The surface this nanobody covers on its target, a WbqC-like protein from Bacillales, is a patchwork of helices and loops, with acidic, polar and hydrophobic side chains close together.

Target sequence: MKCAIMQPTYLPWAGYFSLLSSVDSFVFLDDVQFSRRSWQQRNRILFNNQEQYLTVPILKGGKDKQLISEVRIDNTKPWRRKHIQTLKQAYMKHPYGKEIVFLLEECINSDHKLLGDLNISIIRKIAKKLDLHPTFHLSSELPMKGRKSAYLINICHYLNMDTYISPPGSKVYIEEEGLFSESDIGLAYHQYHPKPYTQIGSSSFISHLSIVDMLANLGPEATKKALKEGSK

Starting nanobody: QVQLVESGGGLVQAGGSLRLSCAASGITFKYSFMAWYRQDPGKQRALVARIARRGKAYYDDSVKGRFTISRDNAKNTVHLQMNSLKPEDTAVYYCNAYDLNETENYWGQGTQVTVSS

Predicted starting complex, target first:
């Protein structure tokens, strides 16, 4: 049984879903510190021949130490309408644009107060569209505490998982701590190599955009196939 | 309050056996790596054996095949069965718990093991 543990992010890129597709359980790590202007609240799309950010505005907490699960969306700003309008202008005429834009419109128009809830809702809807069905958990709903490798191992033990599949960005601290080598939990690192696809609106391929760009150009079936091919 | 209480140390002739025990309280035992360390006279404390929650064990090369670490999660105890003891095994042995939930190390007071020629 394989497990991945990742922070919920806004409109994630294809690598996020490639990792999600490789596991039996996927844990949203929502009880760790929020980072402003990170992928937790924004991502990039292709519009007017250039990358554009879509950023979800948040209410400023009185402190810099908010957990992801505590972050409130600033719904006093018309961000929902702006994001939907931008997505329509960027993607509605793409081969699969109508389908993907309407799915995102449904998610974005839902009355979520919390940034984490919005992100998780979108990720689950996109995963379902890609026919990806891991068991989902929220770390905030589990009885474990901790940070770094100790927390990852503890979550895997609680869920009766055998192997942790890590994103590559965690490699340095995981190897420095060395806790996995002393544990009952196997460790592997996920590799996803983005490959060019027919990308409307750019003269050369722009990688590492939101998966929305791939979905609008290729559709769900070809996107799922590309996730598998990129993880080889 | 965390307490690790070692027992089972003592004097034994070379080739003999001892069984060390450590009773833990005040920690979440099932979320801890349990270990035995030893401190030779005039040296730093060194890892002897460690055991993960499900029983995967690590042994220092000098004790492999002679020592066996085990744990009882229901009784919150960890044991070190020491066979074929050698004079160079003479040391103070310490129980250690690394609590993954609190990310803290805890130590016992140690128990003396002396192996005579």
């Amino acid at each position: 049984m394989k497990c991945a543990i990742m922070q919920p992010t806004y409109l994630p890129w294809a690598g996020y879903f490639s990792l999600l597709s490789s596991v039996d359980s996927f844990v949203f790590l929502d009880d760790v510190q929020f980072s402003r202007r990170s992928w937790q609240q924004r991502n990039r799309i292709l519009f007017n021949n250039q990358e554009q950010y879509l950023t979800v505005p948040i209410l400023k907490g009185g402190k810099d130490k908010q957990l992801i699960s505590e972050v409130r969306i600033d719904n006093t700003k018309p961000w929902r309408r702006k994001h939907i309008q931008t997505l329509k202008q960027a993607y509605m005429k793409h081969p699969y644009g109508k389908e993907i834009v309407f799915l995102l419109e449904e998610c974005i128009n839902s009355d979520h107060k919390l940034l984490g809830d919005l992100n998780i809702s979108i990720i689950r809807k996109i995963a379902k569209k890609l026919d990806l069905h891991p068991t989902f958990h929220l770390s905030s709903e589990l009885p474990m505490k901790g940070r770094k490798s100790a927390y990852l191992i503890n979550i895997c033990h609680y869920l009766n998982m055998d192997t942790y599949i890590s994103p590559p960005g965690s490699k340095v601290y995981i190897e420095e701590e060395g806790l996995f080598s002393e544990s009952d939990i196997g460790l592997a690192y996920h590799q996803y190599h983005p490959k060019p696809y027919t990308q409307i609106g750019s003269s050369s391929f722009i990688s590492h955009l939101s998966i929305v760009d791939m979905l609008a150009n290729l559709g769900p079936e070809a996107t799922k196939k590309a996730l598998k091919e990129g993880s080889k | 309050q965390v307490q690790l209480v070692e027992s089972g140390g003592g004097l034994v002739q070379a080739g003999g056996s001892l069984r060390l025990s450590c009773a833990a309280s005040g920690i979440t035992f099932k979320y801890s790596f349990m270990a035995w360390y030893r401190q030779d006279p005039g040296k730093q404390r060194a890892l002897v054996a460690r055991i993960a929650r499900r029983g995967k064990a690590y042994y220092d090369d000098s004790v492999k095949g002679r020592f066996t670490i085990s744990r009882d999660n229901a009784k919150n105890t960890v044991h070190l069965q020491m066979n074929s003891l050698k004079p160079e095994d003479t040391a103070v042995y310490y129980c250690n718990a690394y609590d993954l939930n609190e990310t803290e190390n805890y130590w016992g007071q140690g128990t003396q093991v002396t192996v005579s020629s």

All structures and changes in binding described here are computed predictions rather than measurements. Residues are numbered sequentially along each chain, not by an antibody scheme.

At the start, the binder's CDR1 loop touches target N154, E182 and S183. CDR2 meets target H157, M161, D162 and E182 through D184, while CDR3 reaches target K145, A150, I153, N154 and L179. Each variant mutates the reference, the best binder so far, and is compared with it.

## Variant 1: F33Y

What does adding a hydroxyl in CDR1, through F33Y, do?

Result: Predicted binding is reduced, and F33 stays. Its ring rests against target E182 and S183, where there may be little room for another polar atom, but the variant is modelled too uncertainly to tell.

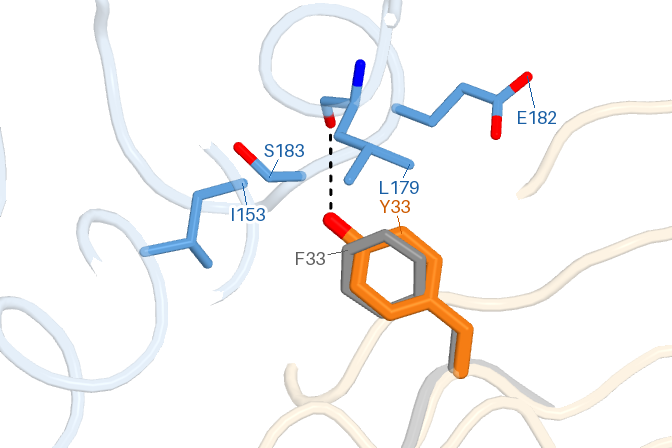
F33Y beside target I153, L179, E182 and S183, with the old side chain gray, the new one orange and target residues blue. These views use one predicted model apiece and draw its polar contacts as dashes; the text follows the consensus of the predictions, so the two can differ.

## Variant 2: A52V and L100V

How do two valines fare, A52V in CDR2 and L100V in CDR3?

Result: The pair is predicted to be deleterious and is dropped. Binder A52 sits against target S183, and binder L100 against target A150 and I153. Valine could crowd the first site or underfill the second, though neither mutation is isolated and the new contacts are uncertain.

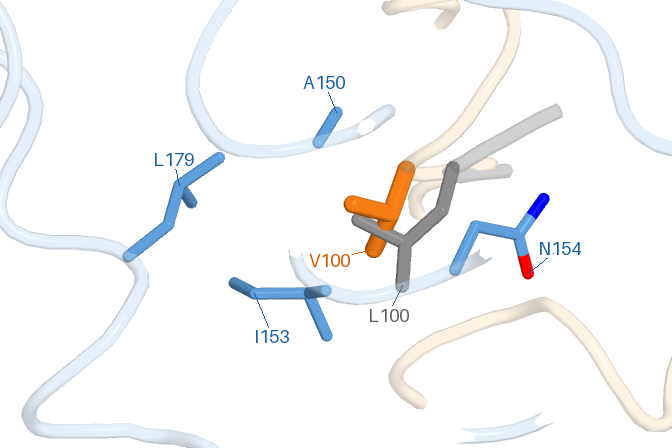
L100V, laid onto the earlier design's pose, near target A150, I153, N154 and L179.

## Variant 3: K56N

What follows when K56N puts a shorter, neutral side chain in CDR2?

Result: Predicted binding is reduced, so K56 remains. The lysine hydrogen-bonds to the backbone of target S183 and lies against target D184. Asparagine may lack the reach or charge for this acidic loop, although the variant has no reliable placement.

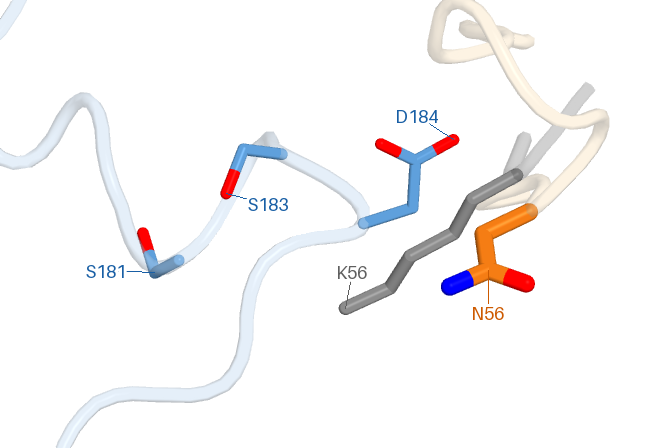
K56N with target S181, S183 and D184.

## Variant 4: T103G

Does removing a CDR3 side chain with T103G matter?

Result: The mutation is predicted to be roughly neutral and is not adopted. Binder T103 only grazes target G146, R147 and A150, so there is probably little to lose. Where the glycine sits is uncertain.

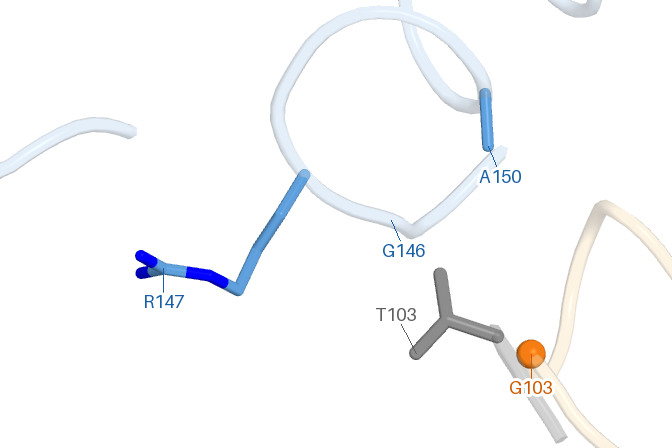
T103G near target G146, R147 and A150.

## Variant 5: Y58K

What happens when Y58K trades a CDR2 ring for a positive charge?

Result: Predicted binding is greatly improved, and this becomes the reference. The tyrosine has no consistent target contact, whereas lysine lies against target E182, forms a salt bridge with it and hydrogen-bonds to the backbone of target S181. A flexible, positive side chain appears well matched to this acidic spot.

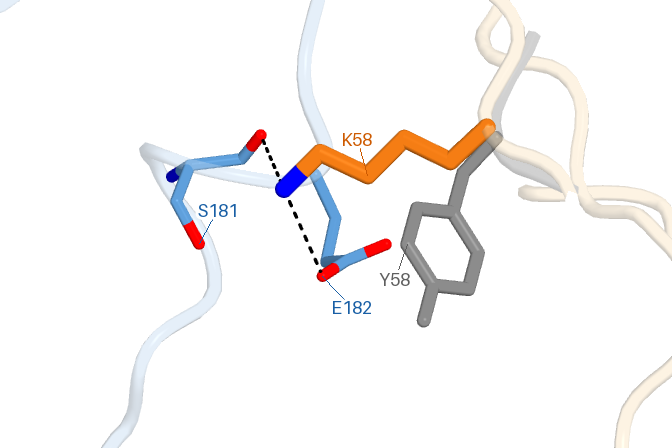
Y58K with target S181 and E182.

## Variant 6: N101W

How does CDR3 respond to the bulk of N101W?

Result: The mutation is predicted to be beneficial and is carried forward. In the reference, binder N101 only brushes target K145 and N154. Tryptophan spreads across target P143, M144 and K145, and its broad ring plausibly buries more of this loop. Binder L100 also gains a backbone hydrogen bond to target N154.

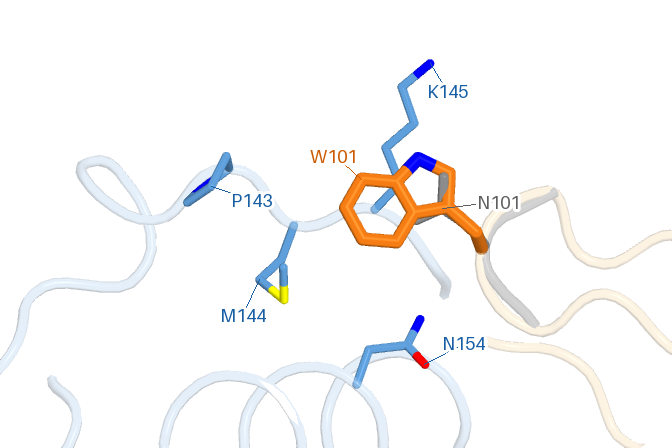
N101W alongside target P143, M144, K145 and N154.

## Variant 7: W101L

What if W101L puts a smaller hydrophobic residue at that position?

Result: Predicted binding is reduced, and W101 stays. Leucine gives up the packing against target P143 through K145 and scarcely reaches target N154. Binder E102 also loses its salt bridge to target K145. Hydrophobicity alone seems insufficient without the ring's breadth.

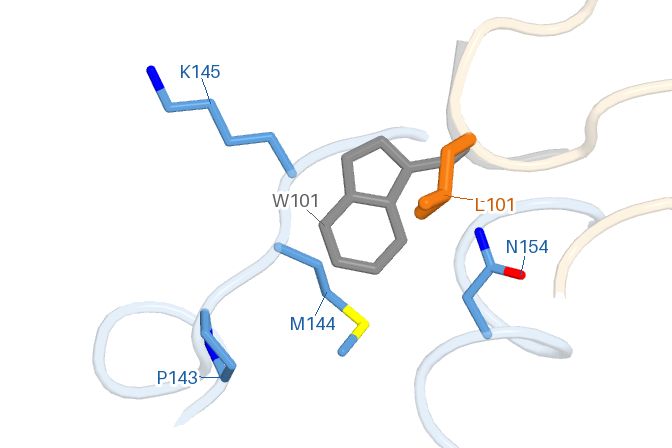
W101L with target P143, M144, K145 and N154.

## Variant 8: R50H

How does histidine compare with arginine in the CDR2 mutation R50H?

Result: It is predicted to be strongly deleterious and is discarded. In the reference, binder R50 lies against target E182 and forms a salt bridge with it. Histidine is shorter and mostly uncharged, so it probably cannot keep that pairing, though its contacts cannot be reliably modelled.

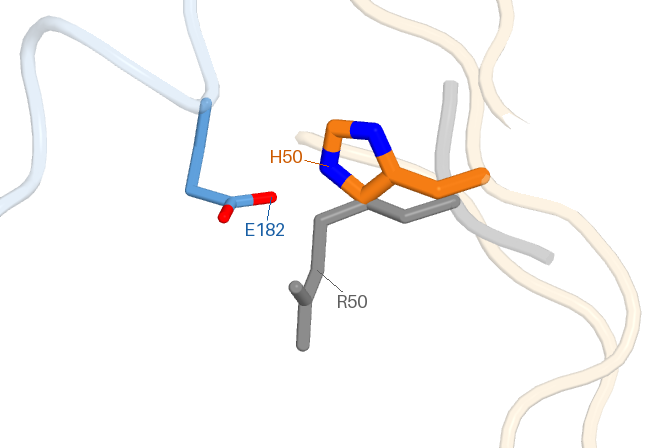
R50H next to target E182.

## Variant 9: L100I

Does moving a methyl group in CDR3, through L100I, make a difference?

Result: Predicted binding is sharply reduced, so leucine is retained. It fits against target A150 and I153, while its backbone hydrogen-bonds to target N154. Isoleucine, like valine, branches next to the backbone and may sit poorly on this helix, but there is no dependable structure to confirm that.

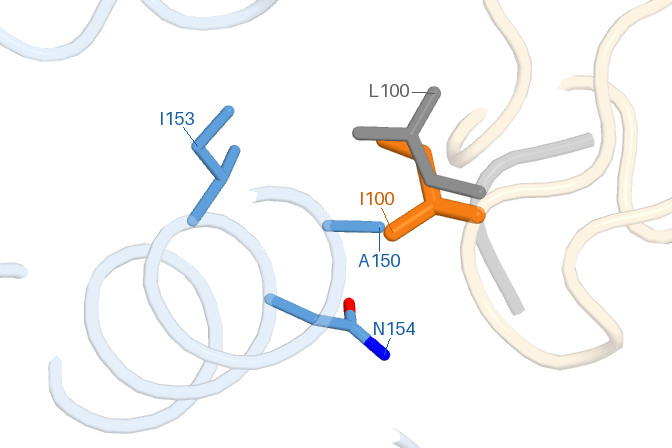
L100I beside target A150, I153 and N154.

## Variant 10: L100P

What about stiffening the same position with L100P?

Result: This mutation is predicted to be strongly deleterious, and the reference stands. Proline restricts the backbone and lacks leucine's reach, which could disturb both the packing and the hydrogen bond to target N154. The variant's actual arrangement is unresolved.

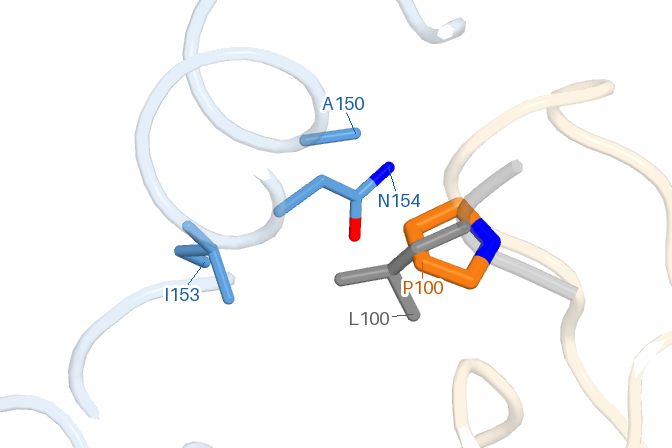
L100P, laid onto the earlier design's pose, with target A150, I153 and N154.

## Variant 11: Y98S

What comes of Y98S, which keeps a hydroxyl in CDR3 but removes the ring?

Result: Predicted binding is greatly reduced, and Y98 stays. The tyrosine leans on target L179, a hydrophobic side chain that serine is presumably too small to cover. No trustworthy placement emerges for the variant.

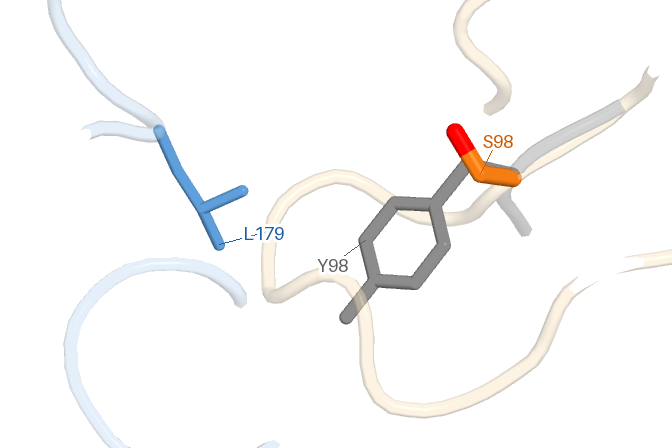
Y98S, laid onto the earlier design's pose, near target L179.

## Variant 12: A52G, R54W, K58T and W101L

How do A52G, R54W and K58T in CDR2 combine with W101L in CDR3?

Result: The set is predicted to be strongly deleterious, and none of it is kept. The binder settles in a different pose. Its R54 loses a salt bridge to target D162 and hydrogen bonds to target M161 and D184, with the tryptophan instead meeting target F28, I120, L138 and E141.

Binder G52 skims target E141, binder T58 touches target P143 in place of E182, and binder L101 moves to target R72, K113 and L114. Removing positive charges may release CDR2 from the acidic patch, but no single mutation can be blamed.

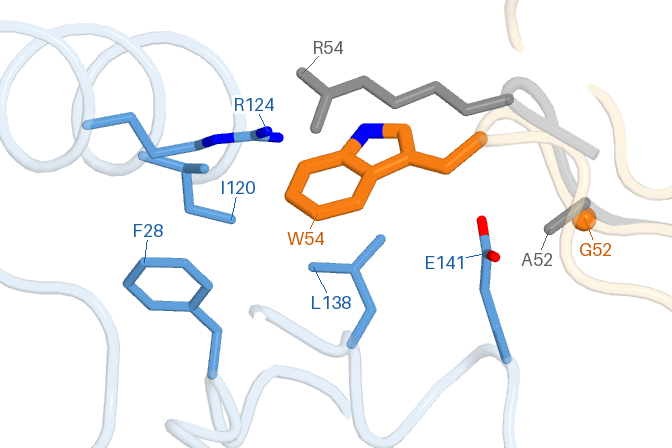
R54W and A52G, with the old binder laid onto the new pose, near target F28, I120, R124, L138 and E141.

## Variant 13: D99S and T103S

What do two serines in CDR3, D99S and T103S, bring?

Result: Predicted binding is improved, and both enter the reference. Binder position 99 has no persistent target contact before or after, and position 103 shifts from grazing target G146 and R147 to grazing R147 and A150. Binder L100 loses its packing with target I153, binder W101 that with target P143, and binder E102 its salt bridge to target K145. These contacts do not explain the gain.

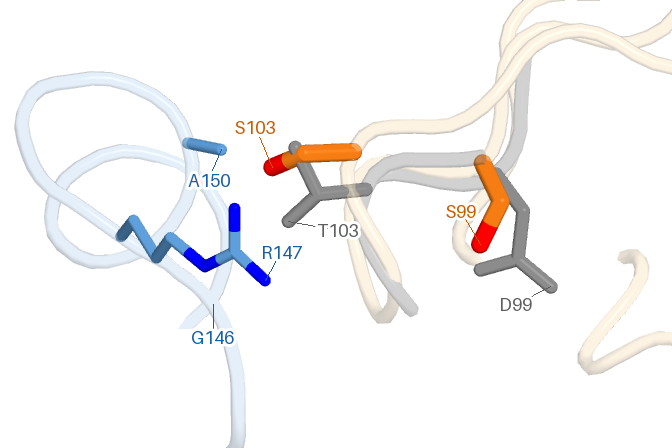
T103S and D99S with target G146, R147 and A150.

## Variant 14: T28N, R50K, R53L and K58R

What is the joint effect of T28N in CDR1 and R50K, R53L and K58R in CDR2?

Result: Together they are predicted to be beneficial, and all are carried forward. Binder K50 and R58 preserve the salt bridges to target E182. Binder L53, like the arginine it replaces, rests on target H157 and makes a backbone hydrogen bond to target D184. Binder position 28 still has no lasting contact.

Position 50 no longer packs against target E182, and hydrogen bonds from binder positions 58 and 55 to target S181 and D184, respectively, disappear. The source of the gain is unclear.

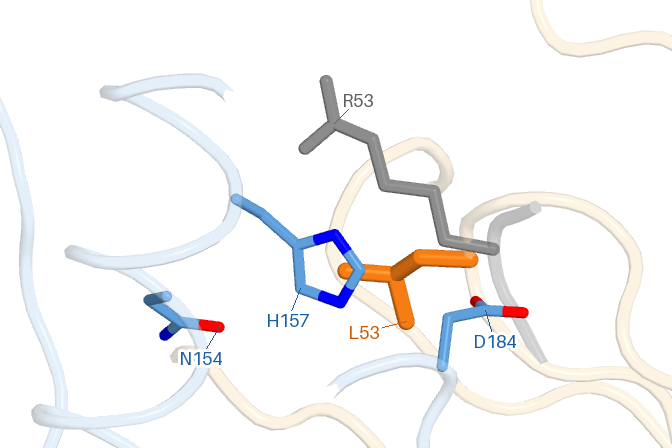
R53L beside target N154, H157 and D184.

## Variant 15: Y98K

How does a long, charged side chain fare in CDR3 with Y98K?

Result: Predicted binding is greatly reduced, so tyrosine remains. Lysine makes only glancing contact with target L179, although binder G55 regains its backbone hydrogen bond to target D184. Taken with Y98S, this suggests that the ring's broad face matters here.

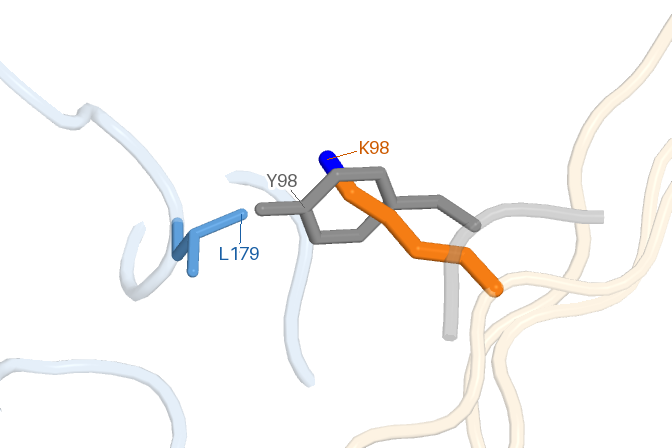
Y98K next to target L179.

## What the predictions favor

The best design is variant 14, with predicted binding greatly improved over the start and a confidently modelled interface. Relative to the start, it carries T28N, R50K, R53L, Y58R, D99S, N101W and T103S.

Final nanobody: QVQLVESGGGLVQAGGSLRLSCAASGINFKYSFMAWYRQDPGKQRALVAKIALRGKARYDDSVKGRFTISRDNAKNTVHLQMNSLKPEDTAVYYCNAYSLWESENYWGQGTQVTVSS

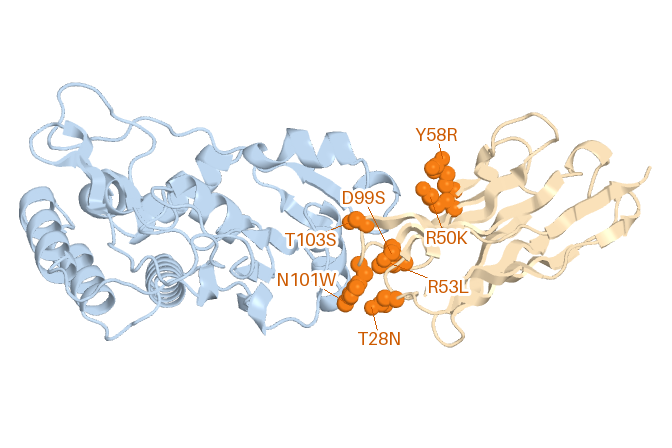
The final complex, with the target pale blue, the binder pale orange and side chains that differ from the start as orange spheres.

The predictions favor long, positive side chains in CDR2 facing the target's acidic patch. Lysine or arginine at binder positions 50 and 58 pairs with target E182, binder R54 pairs with target D162, and binder K56 lies along target D184. Binder position 53 accepts leucine against target H157.

Elsewhere they favor particular hydrophobic shapes: binder F33 against target E182 and S183, Y98 over target L179, L100 on the target helix at A150 and N154, and W101 across target M144 and K145. They argue against shorter, uncharged residues at binder positions 50 and 56, tyrosine at 33, isoleucine or proline at 100, and giving up the rings at 98 and 101.